Biochemist: What surface does this nanobody cover on its target, a SpoIIAA family protein from Gammaproteobacteria?

Target: MSEKTLQLPERFDFGYHSEFTEQYQARLADESVTEITLDFSRVGYLDSSALGMMVMFQKKAKSKNVPVKIKGAKDSAKDILQIANFDRLFNIV

Starting binder: EVQLVESGGGLVQPGGSLTLSCAASGSIAAALVAAWYRQAPGKKRELVAGIWRDGSINYMDSVKGRFTISRDNAKNSVYLQMNSLRAEDTAVYYCAALYSVGGRLIVYWGQGTLVTVSS

Structural biologist: A patch of helices and loops, spanning target Y45 to L51 and D79 to N85. The binder's CDR3 reaches both stretches, while CDR1, CDR2 and the framework meet the second. Numbering is sequential along each chain, with no antibody scheme. All structures and binding outcomes here are computed, not measured.

Biochemist: Take L to E at position 98 in the binder's CDR3, where leucine rests against target I80 and I83. Worth it?

Structural biologist: Probably not; binding is predicted to fall sharply. No reliable bound arrangement emerges, likely because burying a charge against two isoleucines is costly.

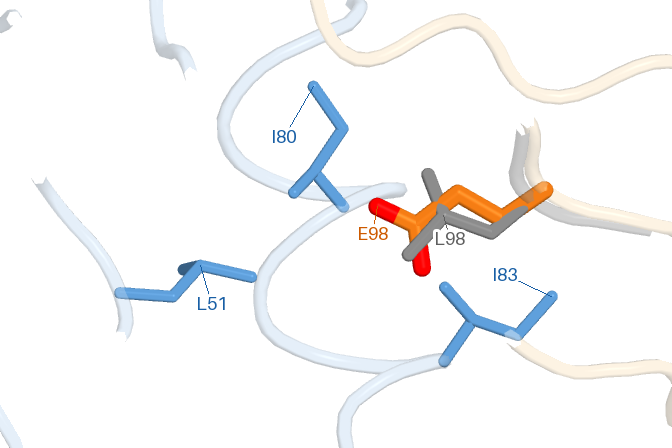
L to E at position 98, overlaid on the earlier pose, with the old side chain gray, the new orange, and target L51, I80 and I83 blue. Each close-up shows one of several predicted models, with close polar atoms joined by dashes; only those that persist from model to model count as bonds in the text.

Biochemist: Binder R104 lies against target Y45. Is binding preserved, improved or reduced following R to F at position 104?

Structural biologist: Predicted to be preserved, so arginine stays. Phenylalanine touches target R11 as well as Y45, suggesting that the positive charge is dispensable.

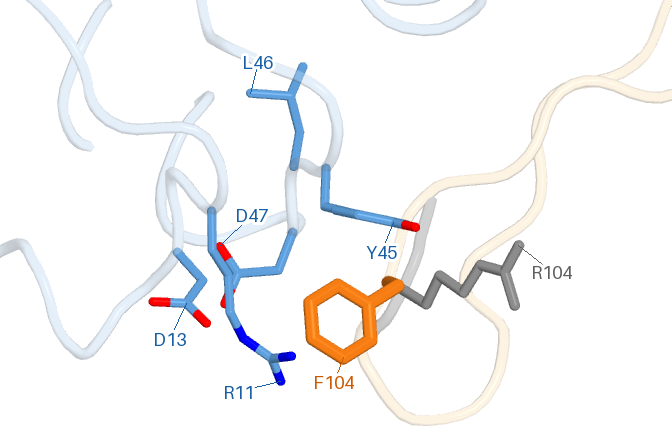
R to F at position 104, with target R11, D13 and Y45 to D47.

Biochemist: Next come V to L at position 33, A to M at 96, S to N at 100 and R to M at 104. The originals respectively contact target I83, graze I83, graze S48 and contact Y45. Keep or toss?

Structural biologist: Toss; predicted binding is much worse, and the binder's placement is uncertain. Crowding around target I83 is plausible, but no mutation can be singled out.

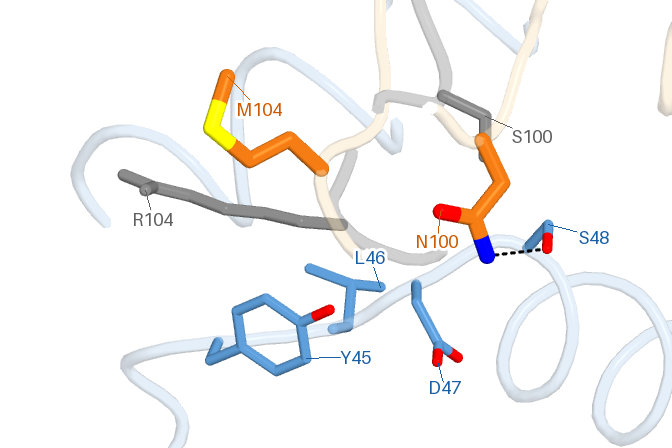
R to M at position 104 and S to N at 100, with target Y45 to S48.

Biochemist: Is W to F at position 52 worthwhile? That CDR2 tryptophan sits against target A84.

Structural biologist: Probably, yes. A gain is predicted, making this the best design so far. Phenylalanine meets target A84 and N85, and binder L47 picks up target Q82. The smaller ring may let the surfaces settle together differently.

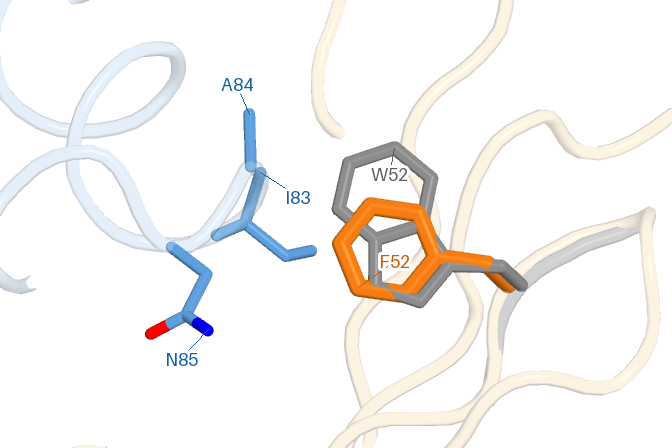
W to F at position 52, with target I83, A84 and N85.

Biochemist: How does binding respond to V to L at position 33, N to M at 58, G to L at 103 and R to K at 104? The valine touches target I83, the asparagine N85, and the glycine skims Y45 to S48. The arginine meets target Y45 and hydrogen-bonds to G44's backbone.

Structural biologist: It is greatly reduced in the prediction, with no convincing complex. Leucine may not fit at 33 or 103, though the causes are entangled.

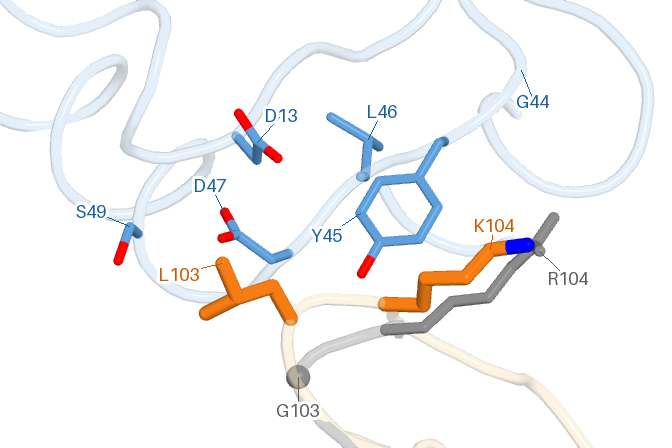
G to L at position 103 and R to K at 104, overlaid on the earlier pose, with target D13, G44 to D47 and S49.

Biochemist: Binder F52 touches target A84, and shares target N85 with binder N58. F to V at position 52 with N to D at 58: keep or toss?

Structural biologist: Toss; modelled binding worsens. The aspartate hydrogen-bonds to target N85 and forms a salt bridge with R88, and binder W109 gains a hydrogen bond to target D79. But valine makes no lasting contact, and losing the ring may outweigh those gains.

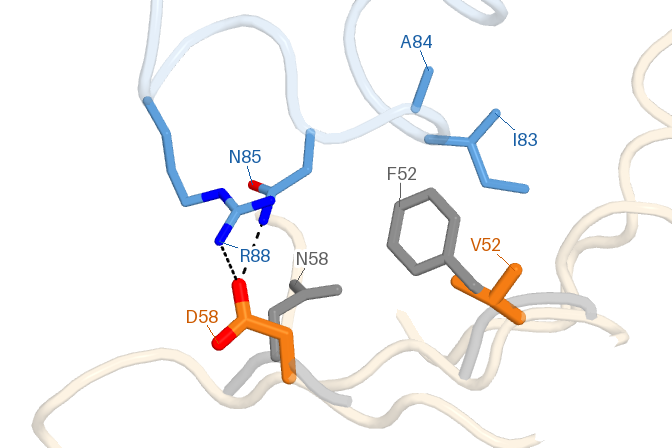
N to D at position 58 and F to V at 52, with target I83 to N85 and R88.

Biochemist: Consider A to L at position 30, F to W at 52, R to Y at 104 and I to T at 106. Positions 30 and 106 lack stable contacts; 52 meets target A84 and N85, and 104 meets G44 and Y45. Worth it?

Structural biologist: Probably, yes. Binding is predicted to improve, and this becomes the best design so far. Tyrosine hydrogen-bonds to target D13 and lies against D13, Y45 and L46. Tryptophan touches only target A84, binder L47 loses target Q82, and 30 and 106 remain uninvolved. Tyrosine's ring and hydroxyl offer a plausible explanation, but this variant doesn't isolate them.

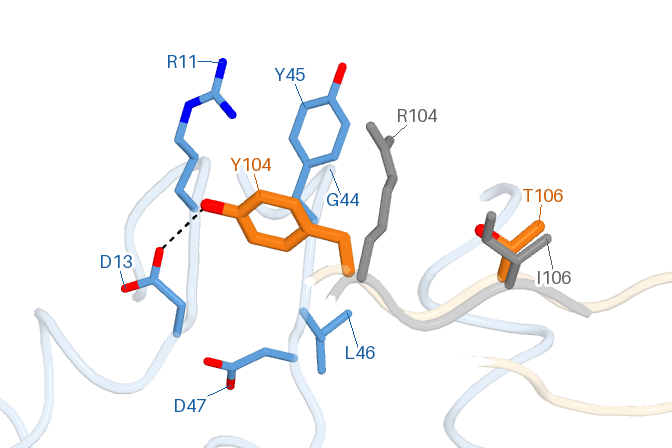
R to Y at position 104 and I to T at 106, with target R11, D13 and G44 to D47.

Biochemist: Binder L98 contacts target I80 and I83. Binder L105 nestles among target L46, D47, S48, L51 and I80, hydrogen-bonding backbone to backbone with L46. What follows from L to G at position 98 with L to Q at 105?

Structural biologist: Much weaker predicted binding, without a dependable pose. Both mutations remove hydrophobic surface that probably anchors CDR3.

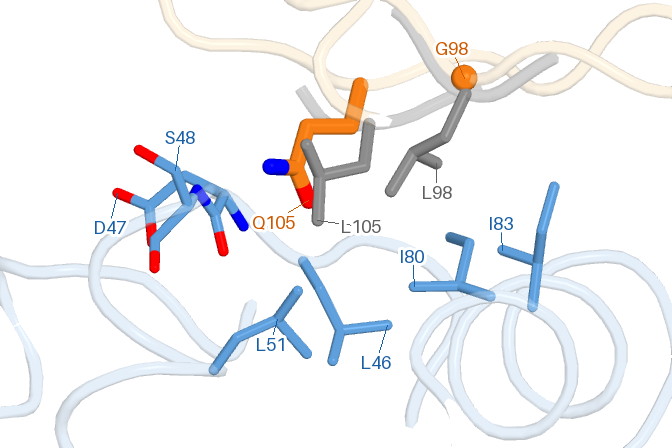
L to Q at position 105 and L to G at 98, overlaid on the earlier pose, with target L46 to S48, L51, I80 and I83.

Biochemist: A to W at position 35, where alanine touches target I83: keep or toss?

Structural biologist: Toss; computed binding drops steeply, and no clear docking emerges. There is probably too little room for tryptophan.

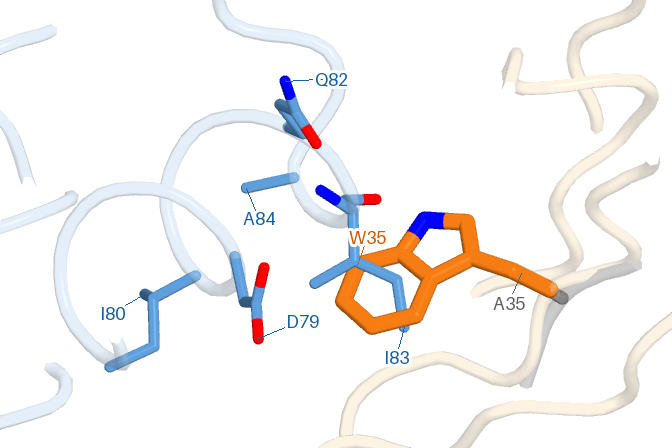
A to W at position 35, overlaid on the earlier pose, with target D79, I80 and Q82 to A84.

Biochemist: Binder V33 also leans on target I83. Is V to T at position 33 worth making?

Structural biologist: Probably not; a large loss is predicted. Threonine still touches target I83, so the contacts alone don't explain it. Its hydroxyl may be poorly satisfied in nonpolar surroundings.

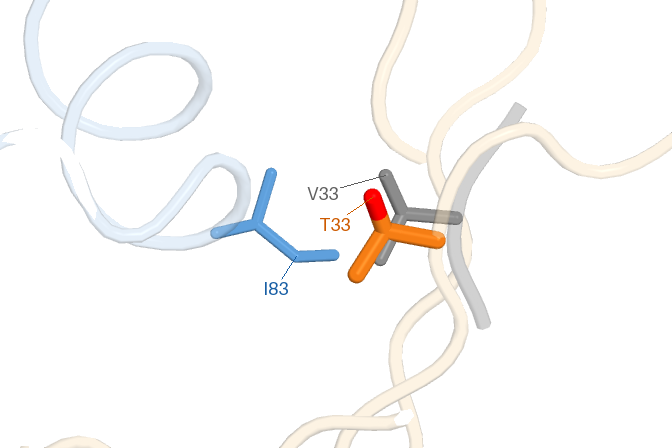
V to T at position 33, with target I83.

Biochemist: Binder V107 sits against target D79, I80 and I83. Is binding preserved, improved or reduced after V to Q at position 107?

Structural biologist: Predicted to be heavily reduced, leaving the pose unresolved. A longer, polar side chain likely suits those isoleucines poorly.

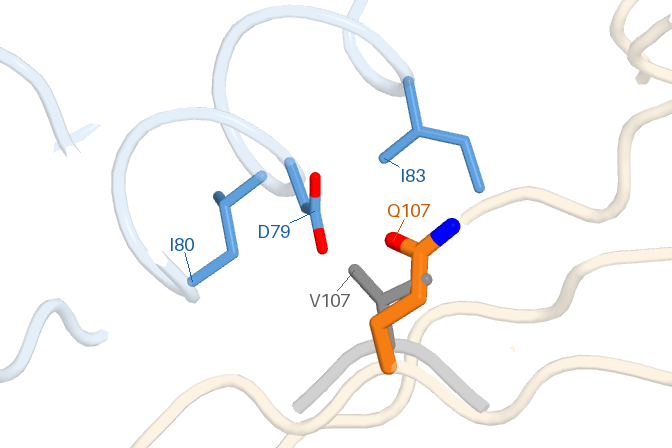
V to Q at position 107, overlaid on the earlier pose, with target D79, I80 and I83.

Biochemist: Now A to V at position 96, Y to W at 104, L to W at 105 and V to D at 107. On the target, the alanine grazes I83, the tyrosine bonds to D13, the leucine sits by L51, and the valine meets D79, I80 and I83. Keep or toss?

Structural biologist: Toss; expected binding is far worse, with no trustworthy complex. Aspartate could repel target D79, and tryptophan could overfill the leucine's site, but neither is tested alone.

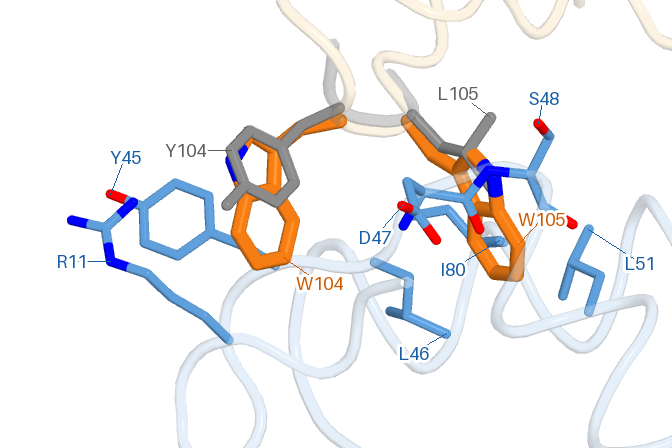
L to W at position 105 and Y to W at 104, overlaid on the earlier pose, with target R11, Y45 to S48, L51 and I80.

Biochemist: What about L to V at position 32, V to L at 33, W to Q at 52 and Y to R at 104? Position 32 has no regular partner; 33 touches target I83, 52 touches A84, and 104 touches D13, Y45 and L46. Worthwhile?

Structural biologist: Probably not; predicted binding falls a long way, and no placement is convincing. Losing two aromatic contacts may contribute. Leucine at 33 again accompanies a loss, though always alongside other mutations.

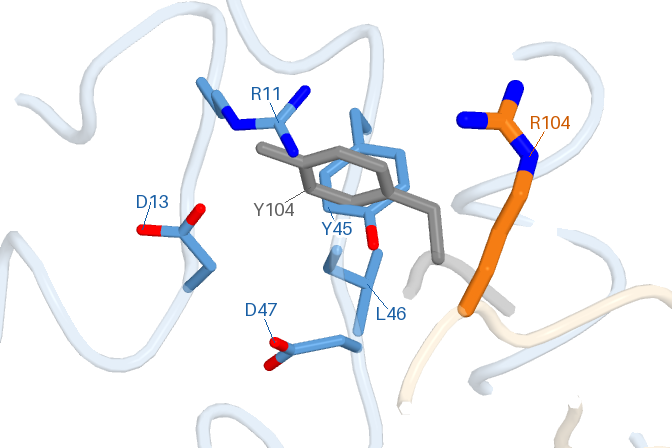
Y to R at position 104, with target R11, D13 and Y45 to D47.

Biochemist: How does binding fare with just L to A at position 105, where leucine contacts target L46 to S48, L51 and I80?

Structural biologist: It is strongly reduced in the model, with no settled pose. Alanine could still offer the backbone hydrogen bond, so leucine's side chain appears to matter in itself.

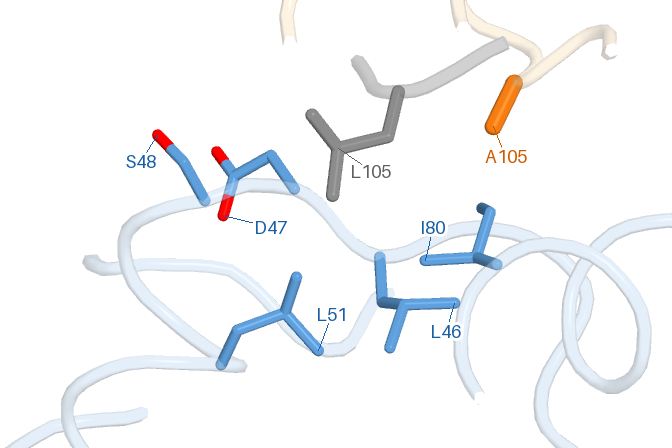
L to A at position 105, with target L46 to S48, L51 and I80.

Biochemist: Binder W52 meets target A84, and binder Y104 meets target D13, Y45 and L46. W to Y at position 52 with Y to R at 104: keep or toss?

Structural biologist: Toss; predicted binding worsens greatly. The new tyrosine hydrogen-bonds to target A84's backbone, while arginine retains only target Y45. That bond probably cannot repay the packing lost at both sites.

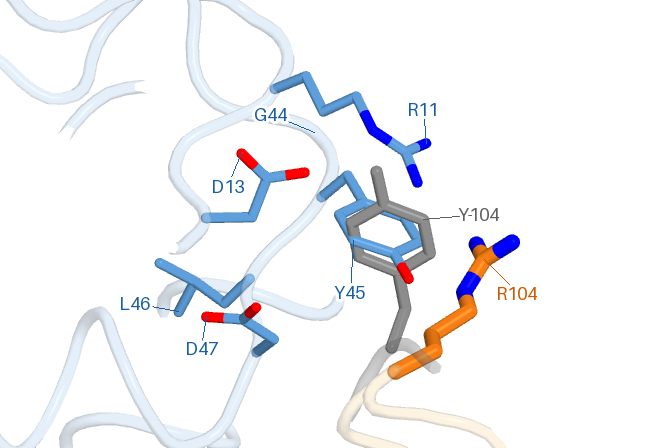
Y to R at position 104, with target R11, D13 and G44 to D47.

Biochemist: Is L to R at position 105 worth it, replacing the leucine beside target L46 to S48, L51 and I80?

Structural biologist: Probably not; a steep decline is predicted, without a credible bound structure. Despite target D47 nearby, this site seems to need hydrophobic packing.

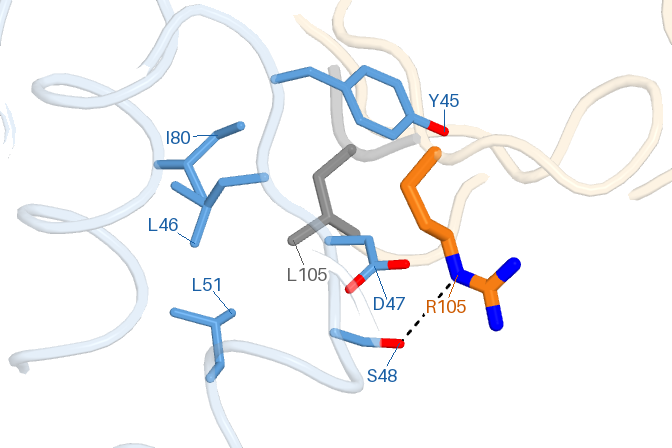
L to R at position 105, with target Y45 to S48, L51 and I80.

Biochemist: Binder V33 contacts target I83, while binder D54 has no persistent partner. Is binding preserved, improved or reduced following V to I at position 33 and D to S at 54?

Structural biologist: Improved, by prediction, so this is now the best design so far. Isoleucine reaches target A84 as well as I83, and serine stays uninvolved. Adding a carbon while keeping valine's branching may fill the space better, though serine could contribute indirectly.

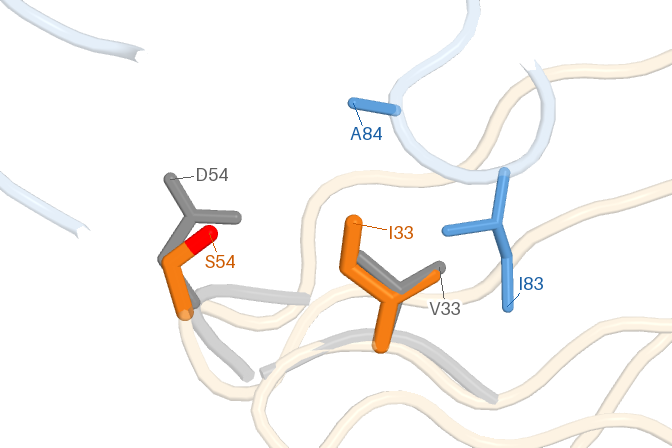
V to I at position 33 and D to S at 54, with target I83 and A84.

Biochemist: L to M at position 98, where leucine now touches just target I83: keep or toss?

Structural biologist: Either; no real change is expected, so leucine stays. Methionine touches target I80 and I83, and binder N58 meets target N85. A similarly sized hydrophobic residue apparently does the same job.

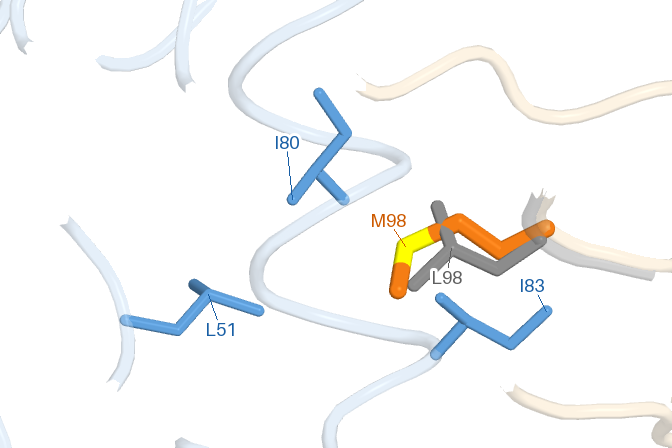
L to M at position 98, with target L51, I80 and I83.

Biochemist: Binder I33 covers target I83 and A84; binder Y104 engages target D13 and Y45 to D47. Is I to V at position 33 with Y to R at 104 worthwhile?

Structural biologist: Probably not; binding is predicted to fall. Valine keeps only target I83. Arginine lies against target Y45, with backbone hydrogen bonds involving G44 and Y45, but loses D13, L46 and D47. Reduced packing at either position could be responsible.

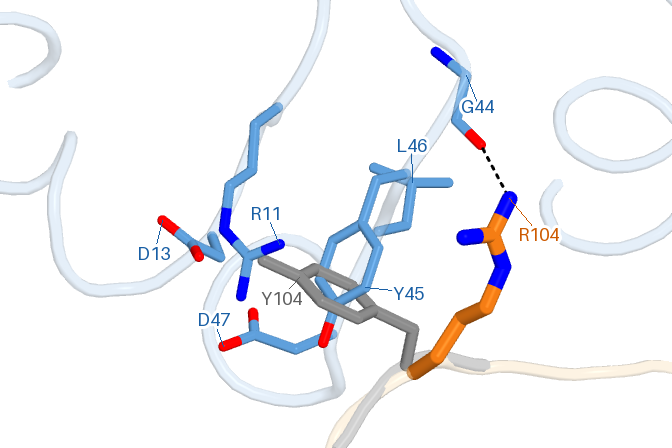
Y to R at position 104, with target R11, D13 and G44 to D47.

Biochemist: Which design is best overall?

Structural biologist: The one carrying A to L at position 30, V to I at 33, D to S at 54, R to Y at 104 and I to T at 106. It is predicted to bind far better than the start, with a confidently modelled interface.

Its sequence is: EVQLVESGGGLVQPGGSLTLSCAASGSIALALIAAWYRQAPGKKRELVAGIWRSGSINYMDSVKGRFTISRDNAKNSVYLQMNSLRAEDTAVYYCAALYSVGGYLTVYWGQGTLVTVSS

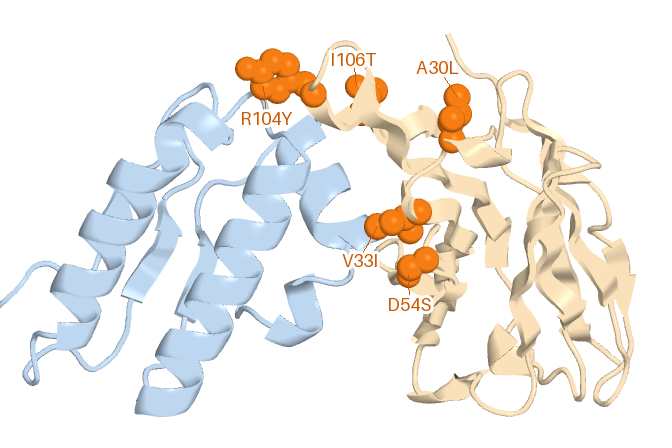
The whole final complex, with the target pale blue, the binder pale orange, and side chains differing from the start as orange spheres.

Biochemist: So what does this target want from a binder?

Structural biologist: The predictions favor a snug hydrophobic surround for target I83: isoleucine at binder position 33, a small alanine at 35, leucine or methionine at 98, and valine at 107. Binder Y37 and W109, never varied, add hydrogen bonds to target I83's backbone and D79 respectively.

They also favor leucine at 105 against target L46, L51 and I80, tryptophan or phenylalanine at 52 over target A84, and probably tyrosine at 104 reaching target D13. They disfavor polar or charged residues at 33, 98, 105 and 107, bulk at 35, shrinking 105, and trading aromatic packing for extra polar contacts.